The target is a protein-L-isoaspartate O-methyltransferase family protein from Mesorhizobium.

Target sequence: HEAVLEIGTGLGYQTAILAELAGHVWSVEIIEEFASHAEALLQDLGLSNVSIRVGDGSRGWPEHAPFDKILVSVAAGRAPPALLEQLKPGGRLVLPVGPELGQLLTVIDKDSAGQLKTRKIIPVRFSRLETV

Starting antibody Fv, numbered sequentially along each chain: VH: EVQLQQSGPELVQPGASVKISCKTSGYTFTNNVMHWVKQSHGKSLEWIGGIVIFWDDTSYKQSFKDKATLTVDKSSSTAYMELNSLTSEDSAVYYCATQALAYWGQGTLVTVSA VL: DILLTQSPAILSVSPGERVSFSCRASQSISKYLHWFQQRINGSPRLLIEYASYPESGIPSRFSGSGSGTDFTLTINSVESEDIADYYCQQDDRETLTFGSGTKLEIK

All structures and binding changes here are computed rather than measured, and reflect how a structure prediction model judges each variant's interface.

## Candidate 1

Problem: Heavy-chain F54W enlarges a ring resting on target I122 and P123. Light-chain Y50F removes the hydroxyl from a tyrosine that lies against target G77 and R78 and hydrogen-bonds to the G77 backbone. If built, would this candidate be expected to outbind the starting design, our initial reference?

Solution: Probably not; it is predicted to fall short. The model cannot place it reliably, so crowding by the tryptophan and loss of the hydrogen bond are only possible explanations.

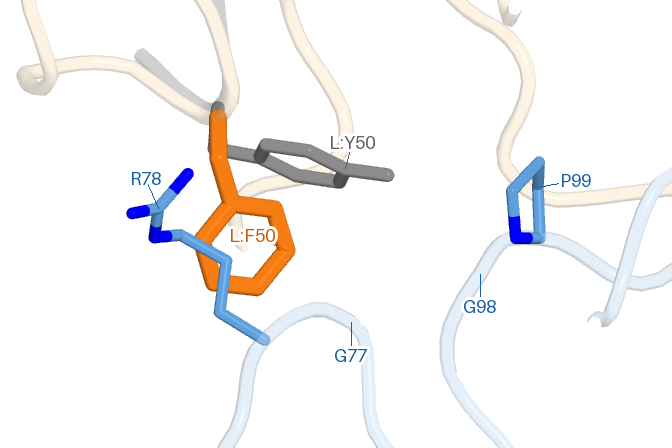
Light-chain Y50F is shown near target G77 and R78, with the old side chain gray, the new one orange and target residues blue. In every panel, a dashed line is a polar contact in that particular model; the text counts only contacts that most of the models share.

## Candidate 2

Problem: Light-chain Y32 and Y50 both hydrogen-bond to the target's G77 backbone, and they touch P99 and R78, respectively. Suppose Y32L and Y50N are present. Is the antibody predicted to become a poorer binder?

Solution: Yes, a far poorer one, with no dependable pose. Neither replacement offers a broad aromatic face, which this target loop may favor.

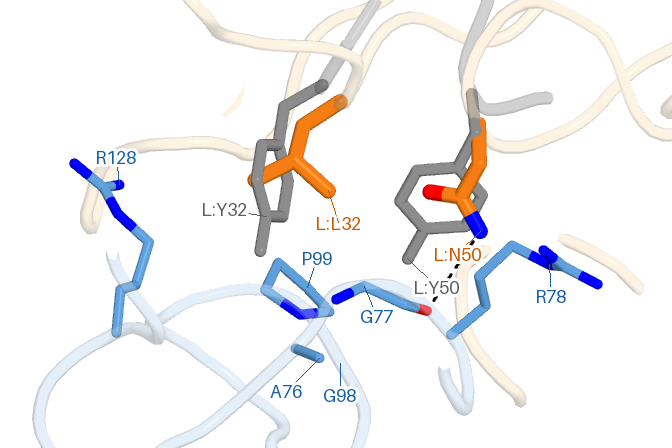
Light-chain Y32L and Y50N appear beside target G77, R78 and P99.

## Candidate 3

Problem: Light-chain Y32S removes the ring lying on target G77 and P99, while light-chain D92E lengthens an acid salt-bridged to target R128. Can you work out whether the target gains a stronger predicted partner?

Solution: No, a roughly equivalent one in the model, so the reference stays. Light-chain S32 hydrogen-bonds to target R128, while E92 only grazes target E100 and R128. The new bond may offset some lost contact.

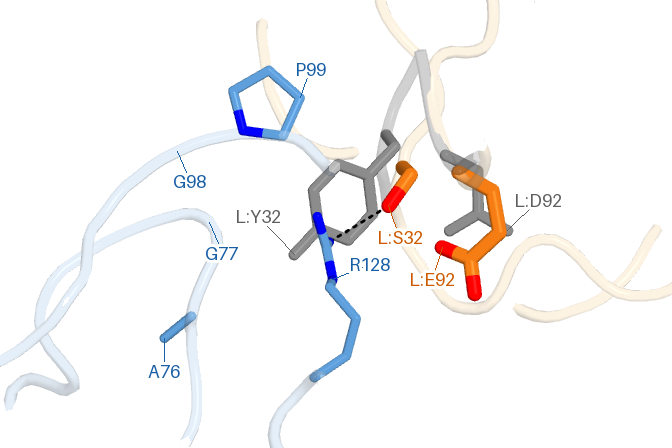
Light-chain Y32S and D92E are drawn with target G77, P99 and R128.

## Candidate 4

Problem: Light-chain Y32R and Y50F replace both tyrosines bonded to the target's G77 backbone. Assuming this candidate is built, should we expect it to bind better than the reference?

Solution: Probably not; it is predicted to fall far short. No trustworthy pose emerges, though an arginine near target R128 could plausibly cause repulsion.

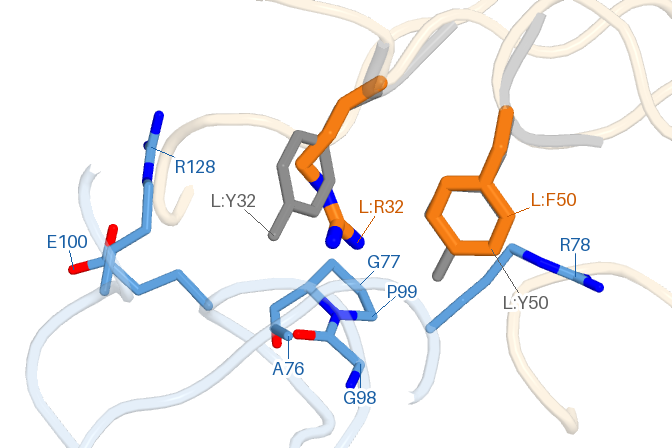
Light-chain Y32R and Y50F are overlaid on the reference pose near target G77, R78 and R128.

## Candidate 5

Problem: Heavy-chain T30A trims a residue that brushes target P123, and light-chain Y53W enlarges a ring resting on target R78. With both present, does modelled binding get poorer?

Solution: Yes, predicted binding is much poorer. The bulkier ring may fit badly beside R78, but the structure is too uncertain to blame either swap.

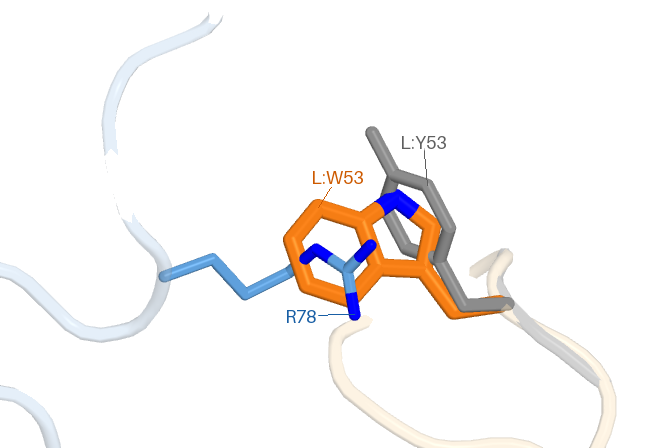
Light-chain Y53W is overlaid on the reference pose beside target R78.

## Candidate 6

Problem: Heavy-chain N32S changes a residue with no consistent target contact. Light-chain D92Y replaces an acid that holds target R128 through a salt bridge and a backbone hydrogen bond. Does this give the target a stronger predicted partner?

Solution: Yes, the model favors it, and both swaps enter the reference. Light-chain Y92 keeps the backbone bond and lies against R128, while heavy-chain S32 still makes no lasting contact. An aromatic face suits arginine's flat, charged group, which may explain the gain, although the swaps are not tested separately.

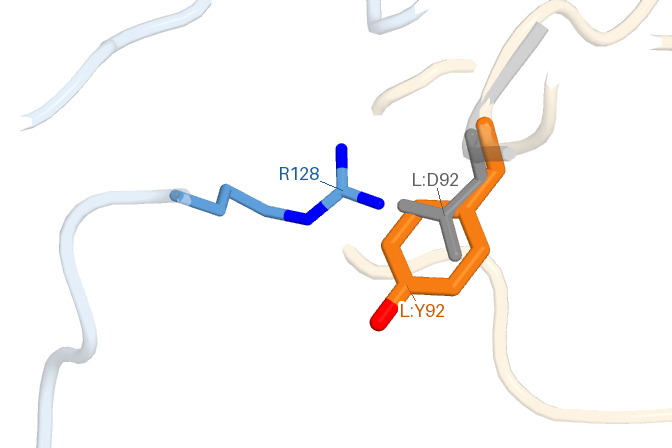
Light-chain D92Y is shown with target R128.

## Candidate 7

Problem: Heavy-chain F54L removes the ring on target I122 and P123, and light-chain Y92D removes the ring on target R128. If built, would this candidate be expected to outbind the reference?

Solution: Probably not; it is predicted to trail by a wide margin. It has no reliable pose, but losing aromatic packing at two separate patches is a reasonable explanation.

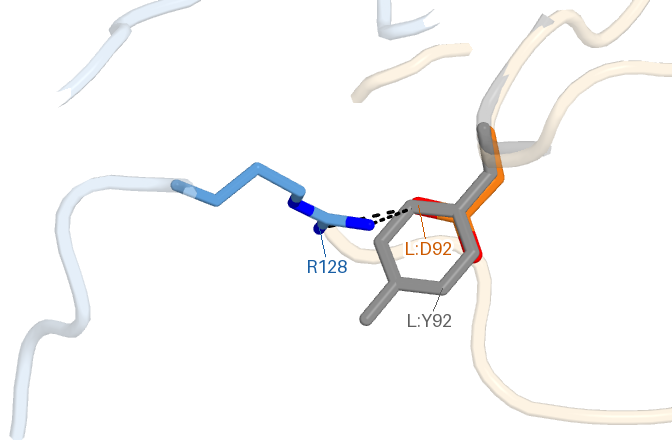
Light-chain Y92D appears beside target R128.

## Candidate 8

Problem: Heavy-chain D57 has no regular target contact, while light-chain E94 touches target L101 and salt-bridges to R125. Suppose heavy-chain D57E and light-chain E94T are present. Is the predicted binder poorer?

Solution: No, it is computed to be better, and becomes the reference. Heavy-chain E57 takes over the bridge to R125, and light-chain T94 settles against target E100. Glutamate's extra carbon probably supplies the reach, while neutral threonine may be an easier neighbor for acidic E100.

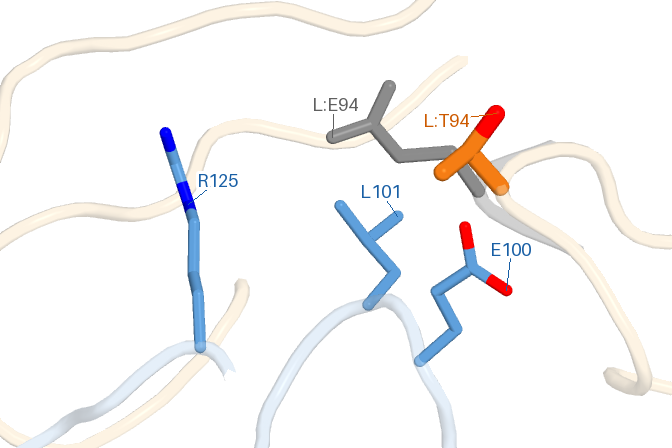
Light-chain E94T is drawn with target E100, L101 and R125.

## Candidate 9

Problem: Light-chain Y32K replaces a ring now touching target G77, P99 and R128, and light-chain Y50F alters the ring on target G77 and R78. Can you tell whether the model finds a stronger partner?

Solution: No, it predicts a far weaker one and cannot settle on a pose. Lysine may sacrifice packing while bringing positive charge too near R128.

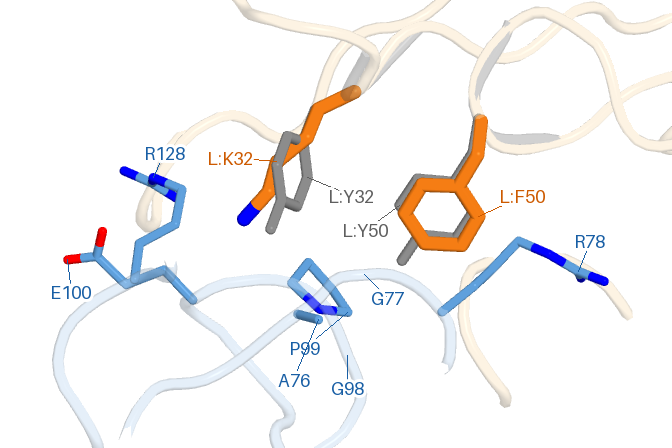
Light-chain Y32K and Y50F are overlaid on the reference pose near target G77, P99 and R128.

## Candidate 10

Problem: Light-chain Y50E and Y53R put charged side chains in place of two rings that contact target R78. Assuming it is built, is this candidate expected to beat the reference at binding?

Solution: Probably not; its predicted binding falls far short. With no credible pose, the reason is uncertain, but any attraction between the new glutamate and R78 apparently cannot make up for two lost rings and a nearby positive charge.

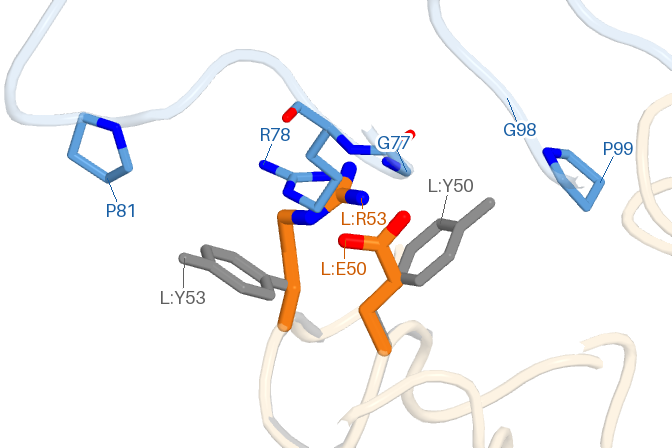
Light-chain Y50E and Y53R are overlaid on the reference pose near target G77, R78 and P81.

## Candidate 11

Problem: Heavy-chain H35Y enlarges a residue that skims target L101. Light-chain E49Q neutralizes a framework acid salt-bridged to target R78. With these swaps, is the antibody predicted to bind more poorly?

Solution: Yes, far more poorly in the model, and its placement is uncertain. The lost charge pair, crowding by the tyrosine, or both could be responsible.

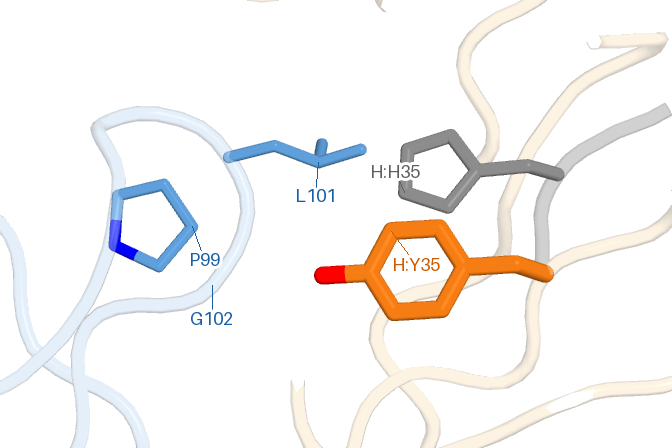
Heavy-chain H35Y is shown near target P99, L101 and G102.

## Candidate 12

Problem: Heavy-chain T30D changes a residue at the edge of target P123, and light-chain Y53V shrinks one resting on target R78. Does the target get a stronger predicted partner?

Solution: No, a weaker one is predicted. Heavy-chain D30 makes no persistent contact, while light-chain V53 still touches R78 and Y50 regains its bond to the target's G77 backbone. Valine may cover arginine less well than a ring, though the contacts do not clearly explain the decline.

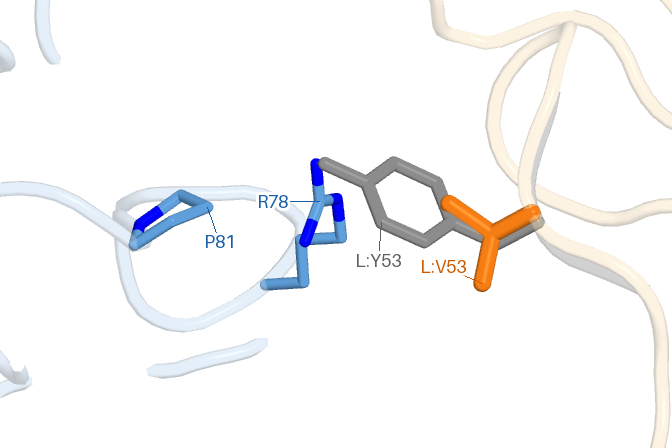
Light-chain Y53V appears with target R78 and P81.

## Candidate 13

Problem: Heavy-chain E57M replaces the acid paired with target R125, and light-chain Y32T replaces the ring on target G77, P99 and R128. If built, would this candidate be expected to outbind the reference?

Solution: Probably not; it is predicted to lag far behind. Neither new residue keeps hold of the target, and heavy-chain W55 loses its packing on target V124 and R125. Weakening two patches together probably explains the size of the drop.

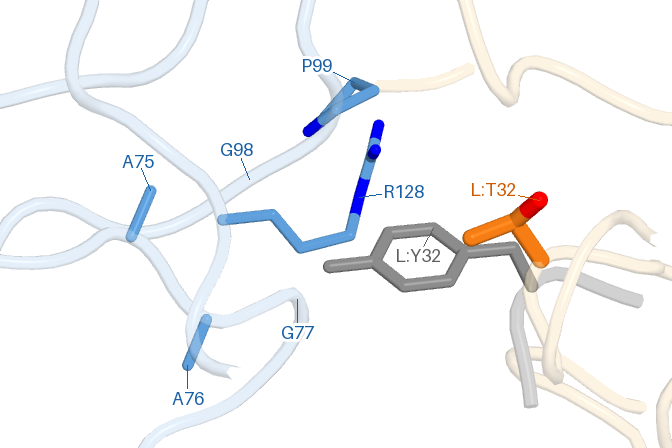
Light-chain Y32T is drawn near target G77, P99 and R128.

## Candidate 14

Problem: Heavy-chain N31 touches target L104. Light-chain R93 salt-bridges to target E100 but sits near the like charge of target R128. Suppose heavy-chain N31L and light-chain R93K are present. Is predicted binding poorer?

Solution: No, it is modelled as better, and both swaps join the reference. Heavy-chain L31 rests against target L104 and K120, and heavy-chain F54 regains target I122. Light-chain K93 only brushes E100, while light-chain T94 now hydrogen-bonds to it. Added nonpolar packing, the new bonds and less repulsion from R128 may all contribute.

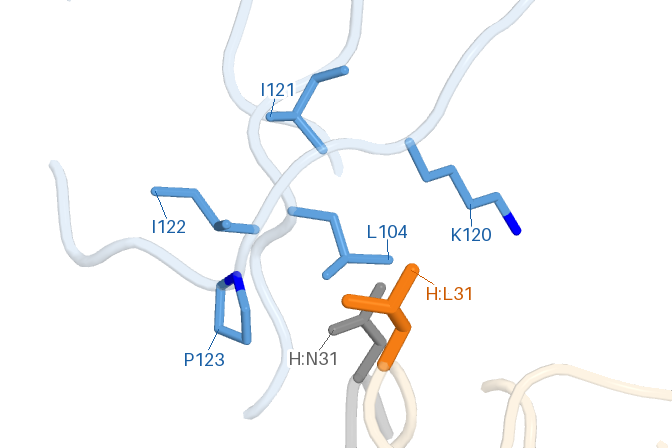
Heavy-chain N31L is shown beside target L104, K120 and I122.

## Candidate 15

Problem: Light-chain E49Y replaces the acid paired with target R78, and light-chain Y50N replaces the ring on target G77 and R78. Can you judge whether this makes a stronger predicted partner?

Solution: No, the model gives a weaker one. Light-chain Y49 finds no lasting contact, although N50 hydrogen-bonds to the target's G77 backbone and light-chain Y53 to R78. These bonds seem not to repay the lost salt bridge and packing.

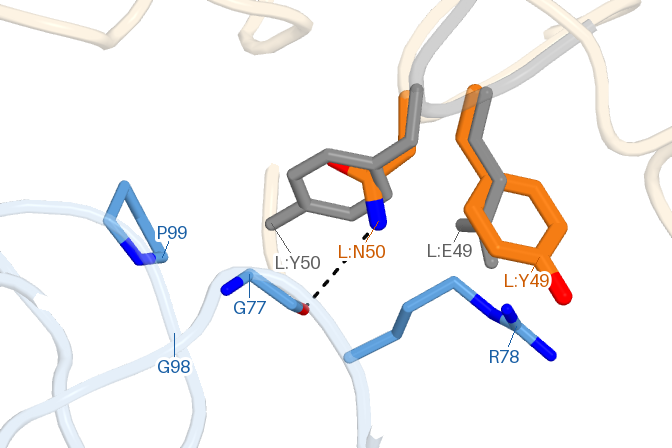
Light-chain E49Y and Y50N appear near target G77 and R78.

## Candidate 16

Problem: Heavy-chain L31D puts an acid where leucine meets target L104 and K120. Light-chain D91E lengthens a residue lying on target P99. Assuming it is built, should this candidate be expected to bind better than the reference?

Solution: Probably not; it is predicted to fall far short. Heavy-chain D31 hardly reaches L104. Light-chain E91 keeps P99 and gains a salt bridge and backbone bond to target R128, but light-chain Y32 loses its hold on target G77 and P99. The lost packing likely outweighs the added charge pair.

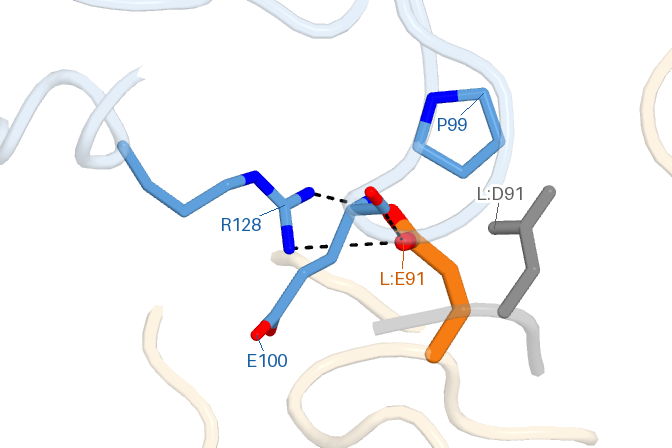
Light-chain D91E is drawn with target P99, E100 and R128.

## Candidate 17

Problem: Heavy-chain E57D shortens the acid paired with target R125, and light-chain Y92D replaces the ring on target R128. With both starting residues restored, is the predicted binder poorer?

Solution: Yes, it is computed to be poorer, so the reference stands. Heavy-chain D57 loses R125, while light-chain D92 trades packing and a backbone bond for a salt bridge to R128. This fits the idea that R125 needs the longer acid and R128 favors a ring, though neither effect is isolated.

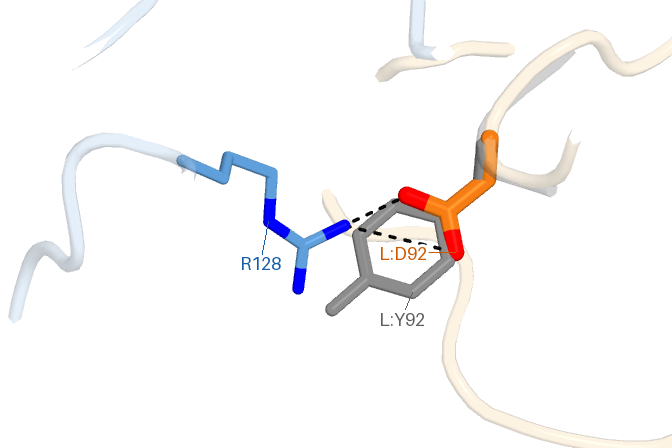
Light-chain Y92D is shown next to target R128.

## What the target favors

The best design is candidate 14, with this sequence: VH: EVQLQQSGPELVQPGASVKISCKTSGYTFTLSVMHWVKQSHGKSLEWIGGIVIFWDETSYKQSFKDKATLTVDKSSSTAYMELNSLTSEDSAVYYCATQALAYWGQGTLVTVSA VL: DILLTQSPAILSVSPGERVSFSCRASQSISKYLHWFQQRINGSPRLLIEYASYPESGIPSRFSGSGSGTDFTLTINSVESEDIADYYCQQDYKTTLTFGSGTKLEIK

It carries heavy-chain N31L, N32S and D57E with light-chain D92Y, R93K and E94T. It is predicted to bind far better than the start, through a confidently modelled interface.

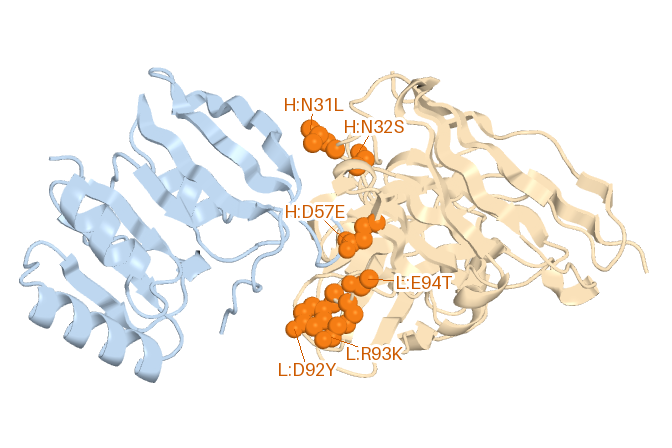
The final complex shows the target in pale blue and the binder in pale orange, with side chains that differ from the start as orange spheres.

Because the swaps come in pairs, preferences at single positions are inferences. On the heavy chain, the predictions favor nonpolar side chains: L31 against target L104 and K120, V33 against L101, and V52, F54 and W55 along the target stretch from I122 to R125. Heavy-chain position 57 appears to need an acid long enough to reach target R125.

On the light chain, they favor tyrosines at 32, 50, 53 and 92, covering target G77, R78, P99 and R128. Light-chain E49 supplies a charge partner for R78, the short D91 fits against P99, and a small neutral hydroxyl at 94 suits target E100.

The predictions discourage replacing these rings with charged or smaller side chains, although light-chain Y32S breaks even alongside D92E. Candidates with bulkier rings at heavy-chain 35 or 54 or light-chain 53 also fare poorly. Overall, the model favors keeping aromatic and nonpolar packing intact over trading it for an extra hydrogen bond or salt bridge.